# Fitting a Minibinder to a TehB-like Methyltransferase Domain

A surface that mixes charged and greasy side chains poses a double problem: a binder must cover the nonpolar groups while finding partners for the charges it shields from water. The site on this tellurite resistance methyltransferase TehB-like domain-containing protein, from Solirubrobacterales, is such a surface, built largely from loops bearing arginines, aspartates and aromatic rings.

Target sequence: MSEREHWNEKHSRVQVGGWMPRPWLVDHRALLEDVSPGRALDVACGRGREALYLAEAGFEVDAVDISDVAVDAVQQAADERGLPVRATRVDLLTAPEPFPGAPYDVVIGFYFLQRSLLGPIVEALAPGGLVFYETFTRDHVEVLGREMGRDFLLDHNELLDAFSDLRVLRYREAVIGDDRSRAVASIAARKR

Starting binder: MIFSEEEYREIAYRIQKGEFEEIAEELSDDYDEDEIDMIYHEALQFIHEKGELDEFFKEVKES

Modelled complex:
Amino acid sequence: MSEREHWNEKHSRVQVGGWMPRPWLVDHRALLEDVSPGRALDVACGRGREALYLAEAGFEVDAVDISDVAVDAVQQAADERGLPVRATRVDLLTAPEPFPGAPYDVVIGFYFLQRSLLGPIVEALAPGGLVFYETFTRDHVEVLGREMGRDFLLDHNELLDAFSDLRVLRYREAVIGDDRSRAVASIAARKR
Amino acid sequence: MIFSEEEYREIAYRIQKGEFEEIAEELSDDYDEDEIDMIYHEALQFIHEKGELDEFFKEVKES
């Protein structure tokens, strides 16, 4: 069994709590087998759930967030586990070149929406690279009655439009969740 | 707006100080952690639109 296959078997088991990588990435992890382990970018990495996951899968990960506390925590967790993660504070709201380490073989964005970065995310992909992206849609308010600012909700088909130059491999707009439902759009797409 | 301007700023401040888990527990009846991530981003965008983002981070750093 290869190290990648062993890693997939180990991390296929259900883990409880907010420290696990988001299910969209884990459930579609087989797509990562189509990309040689290389470089990954975690945009607005927060607590680094996905960054650490990708590093364990064999990627060298750049993790960026505007929060010093998040960056320091991710870097400490990576260093303690011997994982190749470089966590950096980037002011994603104002930075003229938010992703100076591009290109990347994988780019991920989870529960973060700044529309001006969607183009730069596509540009940051290497040829053959994959994007995984997921966040709330308008249905989170309009169908589920939750309260969230309209500017931070995807319009219907918005990810398809934003990533229209990529080959869509997986896509959903769905209400998901058992105890606390959420309305999300989720995509996995590849750059030619 | 979900929160007042003052509440958004306080939420952002506390998260920048490393109190995400505390905020998540306090708001858990109404919001999950991914919703709180979005609330944080809403707050930062609001502060940015007022031209106060640099001042905000300076206050966090100095406190």
């Amino acid at each position: 069994m290869s190290e990648r296959e062993h890693w997939n078997e180990k991390h296929s088991r259900v883990q409880v709590g907010g420290w696990m990588p988001r299910p969209w990435l884990v459930d579609h992890r087989a797509l990562l087998e189509d990309v040689s382990p290389g470089r990954a970018l975690d945009v607005a990495c927060g607590r680094g759930r996905e960054a650490l996951y990708l590093a364990e899968a064999g990627f060298e990960v750049d993790a960026v967030d505007i929060s010093d506390v998040a960056v320091d925590a991710v870097q400490q967790a990576a260093d303690e586990r011997g994982l190749p993660v470089r966590a950096t504070r980037v002011d994603l709201l104002t930075a003229p070149e938010p992703f100076p380490g591009a290109p990347y073989d994988v780019v991920i964005g989870f529960y973060f929406l700044q529309r001006s970065l969607l183009g730069p995310i596509v540009e940051a992909l290497a040829p053959g690279g994959l994007v995984f992206y997921e966040t709330f849609t308008r249905d989170h308010v309009e169908v589920l009655g939750r309260e969230m600012g309209r500017d931070f909700l995807l319009d219907h088909n918005e990810l398809l439009d934003a990533f229209s130059d990529l080959r869509v491999l997986r896509y959903r707009e769905a209400v998901i969740g058992d105890d606390r439902s959420r309305a999300v759009a989720s995509i996995a797409a590849r750059k030619r | 707006m979900i929160f007042s301007e003052e509440e958004y700023r306080e939420i952002a401040y506390r998260i920048q100080k490393g109190e995400f888990e505390e905020i998540a527990e306090e708001l858990s009846d109404d919001y999950d952690e991914d919703e709180i991530d979005m609330i944080y981003h809403e707050a930062l965008q609001f502060i940015h639109e007022k031209g106060e983002l640099d001042e905000f981070f300076k206050e966090v750093k100095e406190s």

All structures and binding outcomes here come from computation, and none has been measured.

The 63-residue binder meets the target mainly through its third helix. Each candidate is compared with the parent sequence, meaning the best design so far, and replaces it only if predicted to bind better.

## The third helix and its neighbors

When Ser4Thr, Glu42Gln and His48Ser go into the binder, predicted affinity holds. Loop position 4 has no stable contact either way. Gln42 keeps the glutamate's hydrogen bond to the backbone of target Gly149 and its contact with Phe152, so the charge appears dispensable. The small Ser48 only grazes target Leu93, against which the histidine rested. The parent stays.

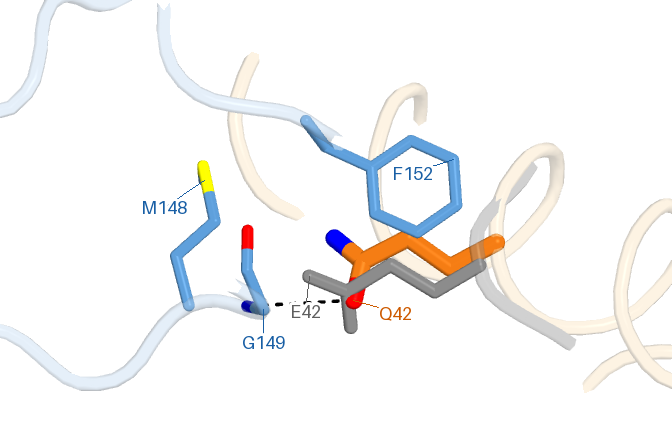
Glu42Gln beside target Met148, Gly149 and Phe152, with the old side chain gray, the new one orange and target residues blue. Here and below, any dashes link polar atoms that lie close in one sampled model; the discussion ignores those that don't recur across predictions.

With Asp34Val, Leu53Ile and Phe57Tyr, predicted binding moves downward. Asp34, early in the third helix, forms salt bridges with target Arg22 and Arg182. Valine still lies against target Tyr111 and Phe136 but cannot pair with a charge, a plausible cause of the decline. In the fourth helix, Ile53 shifts from target Leu93 to Ile66, and Tyr57 adds a hydrogen bond to the Ile66 backbone. The parent stays.

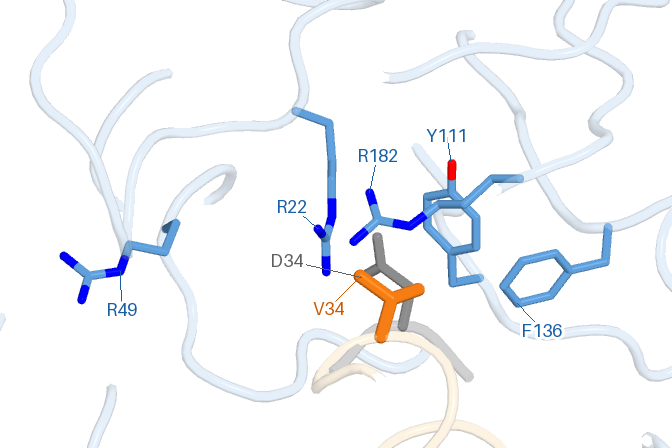
Asp34Val with target Arg22, Arg49, Tyr111, Phe136 and Arg182.

The predicted effect of Asp37Glu and Tyr40Arg, a turn apart on the third helix, is favorable. Tyr40 only brushes target Ile66 and Ser67, whereas arginine reaches target Asp65 to form a salt bridge. Glu37 gives up the aspartate's bridge to target Arg22 and sits near Asp65, a like charge. Arg40 may offset that repulsion, although the two contributions cannot be separated. This candidate becomes the parent.

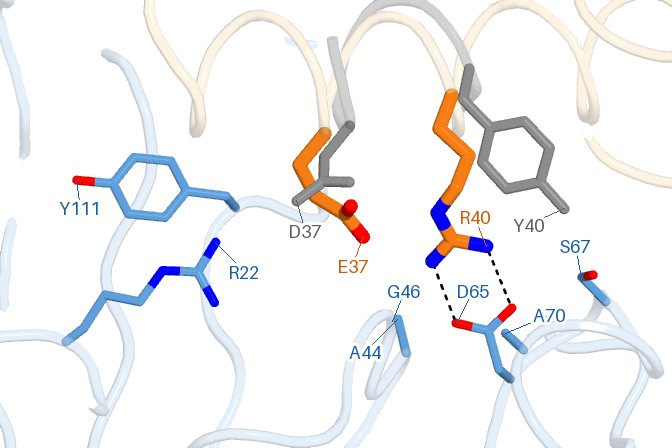
Asp37Glu and Tyr40Arg with target residues including Arg22, Asp65, Ser67 and Tyr111.

## The acidic start of the third helix

For this binder, Glu35Asp greatly hinders predicted binding. Glu35 lies along target Phe136 and His140, hydrogen-bonds to the histidine and forms a salt bridge with Arg146. Aspartate, one methylene shorter, keeps only the hydrogen bond. Because this is the sole mutation and the charge is unchanged, reach seems to be what matters. The parent stays.

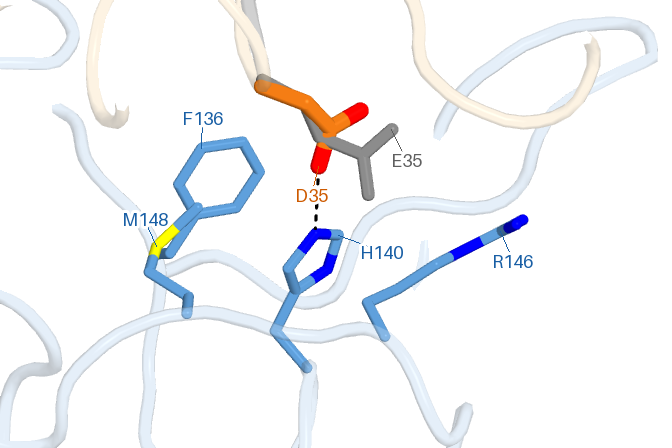
Glu35Asp with target Phe136, His140, Arg146 and Met148.

After Glu21Gln, Glu37Asp and Leu44Met, modelled binding falls far below that of the parent. In the second helix, neutral Gln21 loses the salt bridge to target Arg47, while Met44 contacts target Ile66 as leucine does. Asp37 gains bridges to target Arg22, Arg47 and Arg49, but binder backbone hydrogen bonds to target Arg146 and Arg180 disappear. New ion pairs evidently do not guarantee a better prediction. The parent stays.

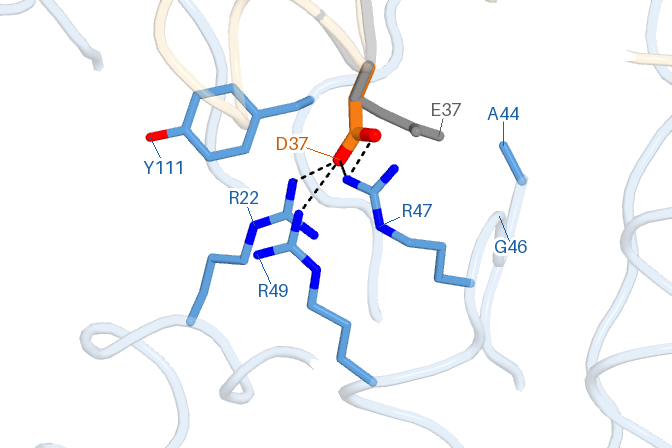
Glu37Asp with target residues including Arg22, Arg47, Arg49 and Tyr111.

The candidate carrying Ile2Leu, Phe20Glu and Glu37Gly is predicted to bind much more loosely, and it cannot be placed reliably on the target. In the parent, Ile2 in the amino-terminal loop rests against target Glu147 and Met148, and Phe20 in the second helix skims target Arg47. Glycine may destabilize the third helix, but without a dependable structure the cause is unknown. The parent stays.

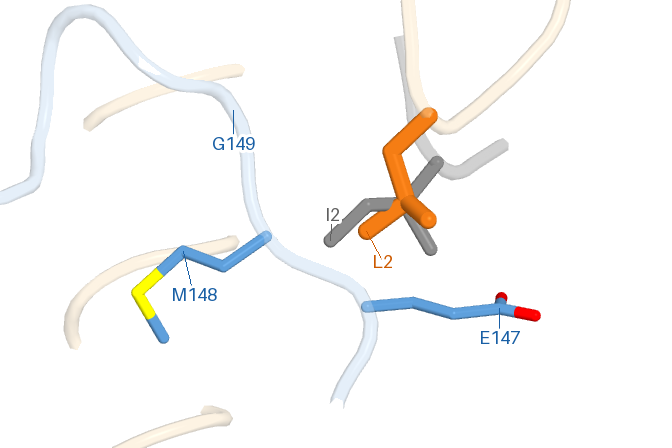
Ile2Leu with target Glu147, Met148 and Gly149.

When Glu37Met alone enters the binder, predicted affinity falls. Methionine removes the like-charge pairing with target Asp65 and makes only glancing contact with Arg22, Gly46, Arg47 and Tyr111. The contacts do not explain the decline, though this arginine-rich neighborhood may suit glutamate better than a nonpolar chain. The parent stays.

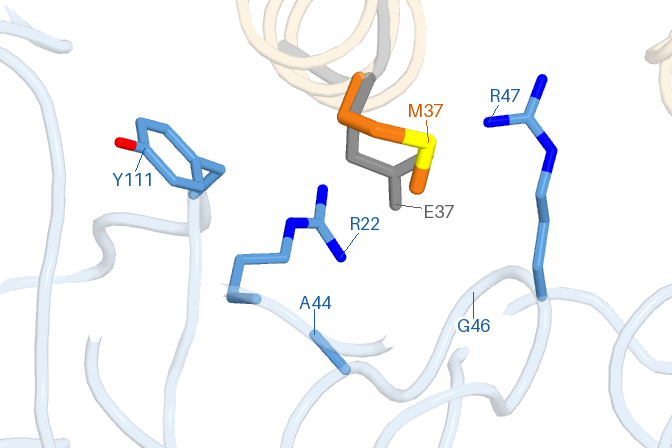
Glu37Met with target Arg22, Ala44, Gly46, Arg47 and Tyr111.

## Around target Ile66 and Phe152

With Leu44Phe, the direction of predicted binding is upward. Leucine, in the later half of the third helix, touches target Ile66, and the broader ring extends across Ser67 as well. Greater coverage of this loop probably explains the gain, although contacts also shift elsewhere: binder Glu35, for example, acquires a salt bridge to target Arg180. Phe44 is carried into the new parent.

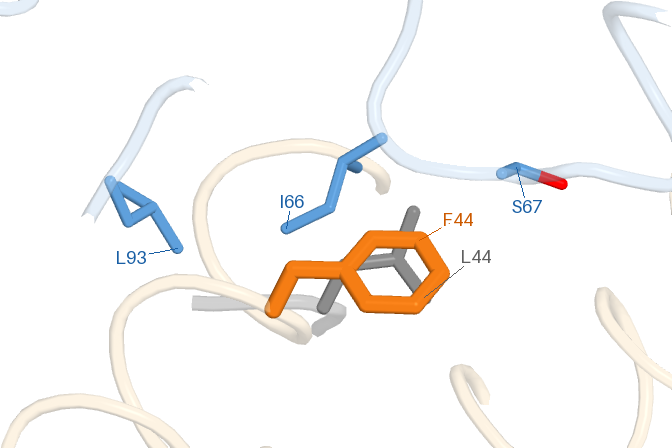
Leu44Phe with target Ile66, Ser67 and Leu93.

The computed effect of Arg40Asp and Gln45His is strongly unfavorable. His45 lies against target Phe152, as glutamine does. Asp40, however, has no lasting contact, and the salt bridge to target Asp65 is gone. The charge reversal is the likelier cause, since it presents an acid to an acid. The parent stays.

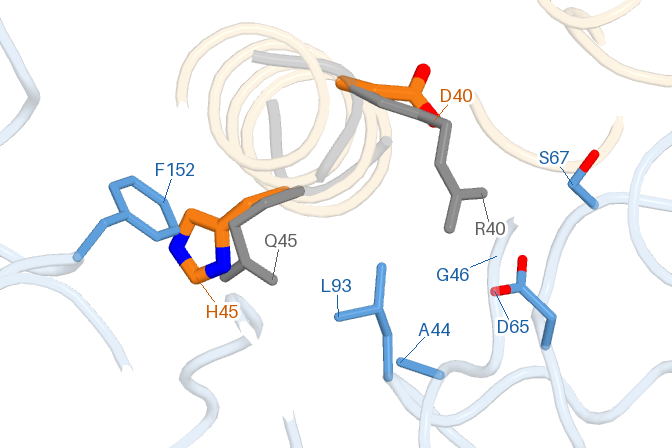
Arg40Asp and Gln45His with target residues including Asp65, Ser67, Leu93 and Phe152.

Together, Ile15Val and Phe57Glu severely hinder predicted binding. In the first helix, either residue at position 15 only brushes target Ser67 and Val69. Glu57 replaces the ring's contact with target Arg89 by a salt bridge. An exposed ion pair may be a poor trade for aromatic packing, or either mutation may weaken the binder's own core. The parent stays.

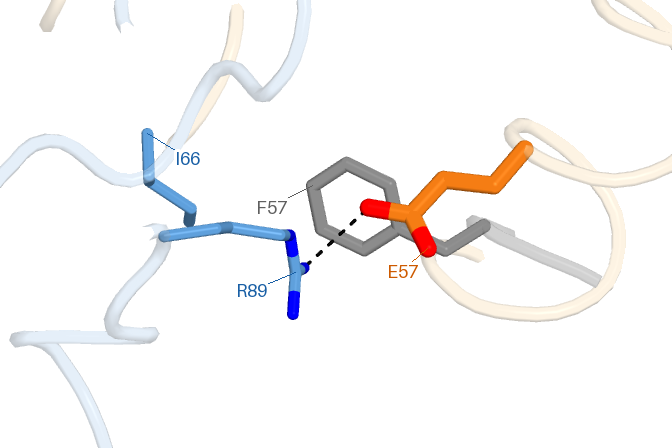
Phe57Glu with target Ile66 and Arg89.

Modelled binding after Ile36Leu, Glu42Met and Gln45His moves neither up nor down to any clear degree. Position 36 has no persistent contact before or after. Met42 trades the hydrogen bond to target Gly149 for nonpolar contact with Met148 and still meets Phe152, as does His45. That His45 is tolerated here strengthens the case against Asp40. The parent stays.

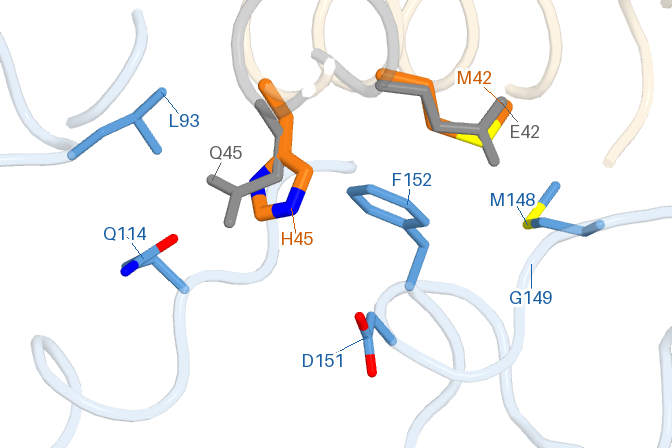
Glu42Met and Gln45His with target residues including Met148, Gly149, Asp151 and Phe152.

## The arginine cluster and the flanking helices

The candidate with Glu35Trp, His41Phe and Phe57Gln is expected to bind far more loosely than the parent. Trp35 merely skims target Phe136 and Met148, forfeiting the hydrogen bond to His140 and the salt bridges to Arg146 and Arg180. Phe41, midway along the third helix, loses a hydrogen bond to the backbone of target Tyr111 but extends its contact from Phe112 to Leu93, Leu113 and Phe152. Gln57 leaves target Arg89 and hydrogen-bonds to the backbone of Ile66 and Asp68. Given the earlier result for Glu35Asp, position 35 is the main suspect. The parent stays.

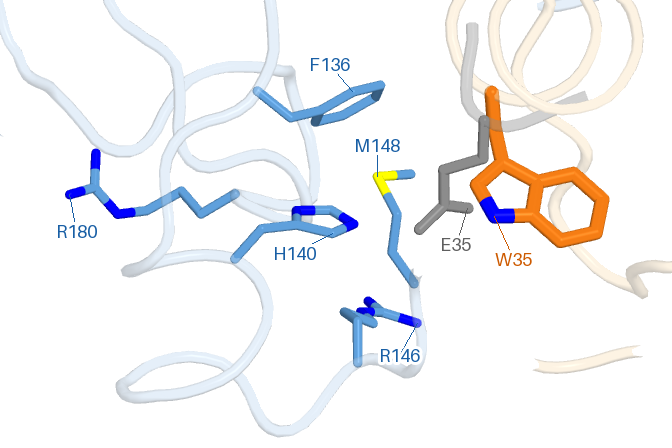
Glu35Trp with target Phe136, His140, Arg146, Met148 and Arg180.

When Glu21Lys, Glu35Asp and Phe44Leu are introduced, predicted affinity drops steeply. Lys21 cannot pair with the similarly charged target Arg47, Asp35 again keeps only its hydrogen bond to target His140, and Leu44 makes scant contact with target Ile66 and Ser67. The changes at 35 and 44 both run against what single mutations favored, so several losses probably combine. The parent stays.

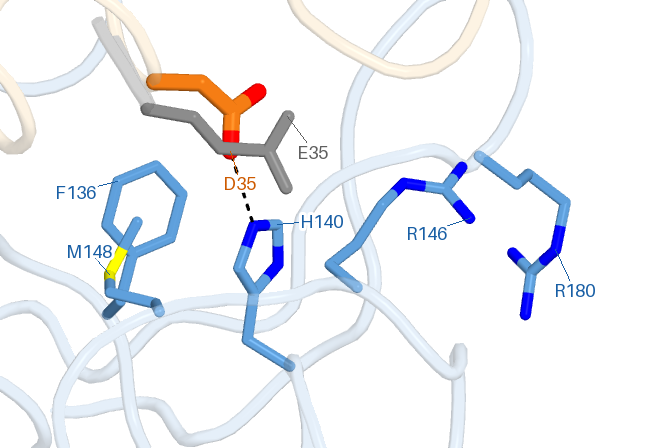
Glu35Asp alongside target Phe136, His140, Arg146, Met148 and Arg180.

With Asp34Glu and Leu53Val, predicted binding turns sharply downward. The longer Glu34 keeps the salt bridge to target Arg22 but loses the one to Arg182, although it still touches that residue. Position 53 makes only slight contact as either leucine or valine. Aspartate may have the length needed to engage both arginines, but each candidate that replaces it also alters Leu53, so the blame is uncertain. The parent stays.

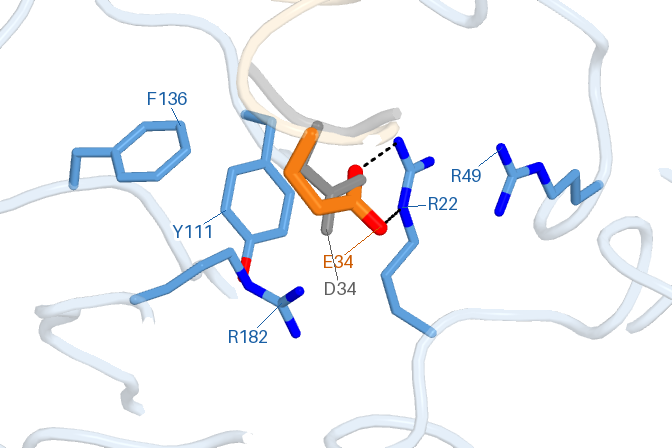
Asp34Glu with target Arg22, Arg49, Tyr111, Phe136 and Arg182.

The modelled effect of Glu21Trp, Glu42Met and Gln45Trp is favorable. Trp21 gives up the salt bridge to target Arg47 and instead spreads over Val16, Gly17, Trp19 and Arg47, while binder Phe20 and Ala24 also come against Trp19. Met42 loses the hydrogen bond to target Gly149 but stays on Phe152, and Trp45 covers both Phe152 and Asp151. Since Met42 appeared earlier in a neutral candidate, surface buried by the tryptophans is the likelier source of the gain, though neither is tested alone. All three mutations are kept.

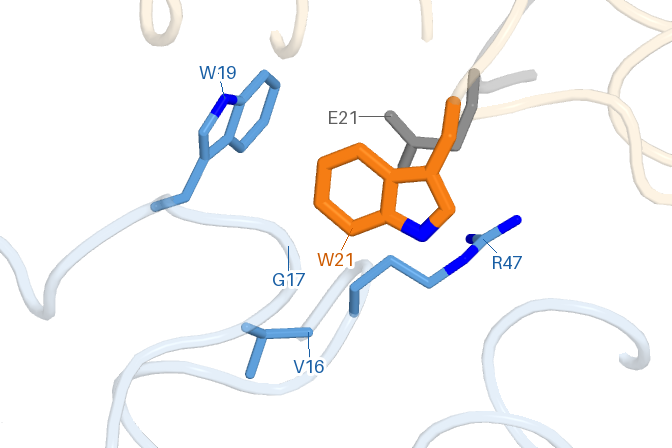
Glu21Trp with target Val16, Gly17, Trp19 and Arg47.

## What the target asks of a binder

The best design carries Glu21Trp, Asp37Glu, Tyr40Arg, Glu42Met, Leu44Phe and Gln45Trp. It is predicted to bind far better than the starting binder, and its interface is modelled with confidence.

Final sequence: MIFSEEEYREIAYRIQKGEFWEIAEELSDDYDEDEIEMIRHMAFWFIHEKGELDEFFKEVKES

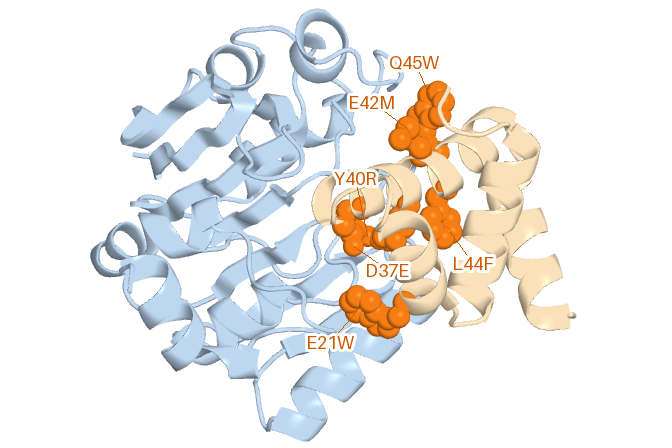
The whole final complex, with the target pale blue, the binder pale orange and side chains that differ from the start as orange spheres.

The predictions favor a third helix that begins with acids of particular lengths. Binder Glu35 reaches target His140, Arg146 and Arg180, and, on less direct evidence, Asp34 suits Arg22 and Arg182. Glutamate is preferred to methionine at position 37, and Arg40 supplies a positive partner for target Asp65.

Elsewhere, the predictions favor broad rings: binder Phe44 over target Ile66 and Ser67 and, as a pair, Trp21 beside target Trp19 and Trp45 beside Phe152. Binder Met38, never varied, lies among target Tyr111, Phe136, Met148 and Phe152, while position 42 appears to accept polar or nonpolar chains.

The clearest change to avoid is shortening Glu35. The predictions also discourage replacing Asp34, placing an acid at position 40 or exchanging Phe57 for a polar residue, although these mutations are seen only in combination with others.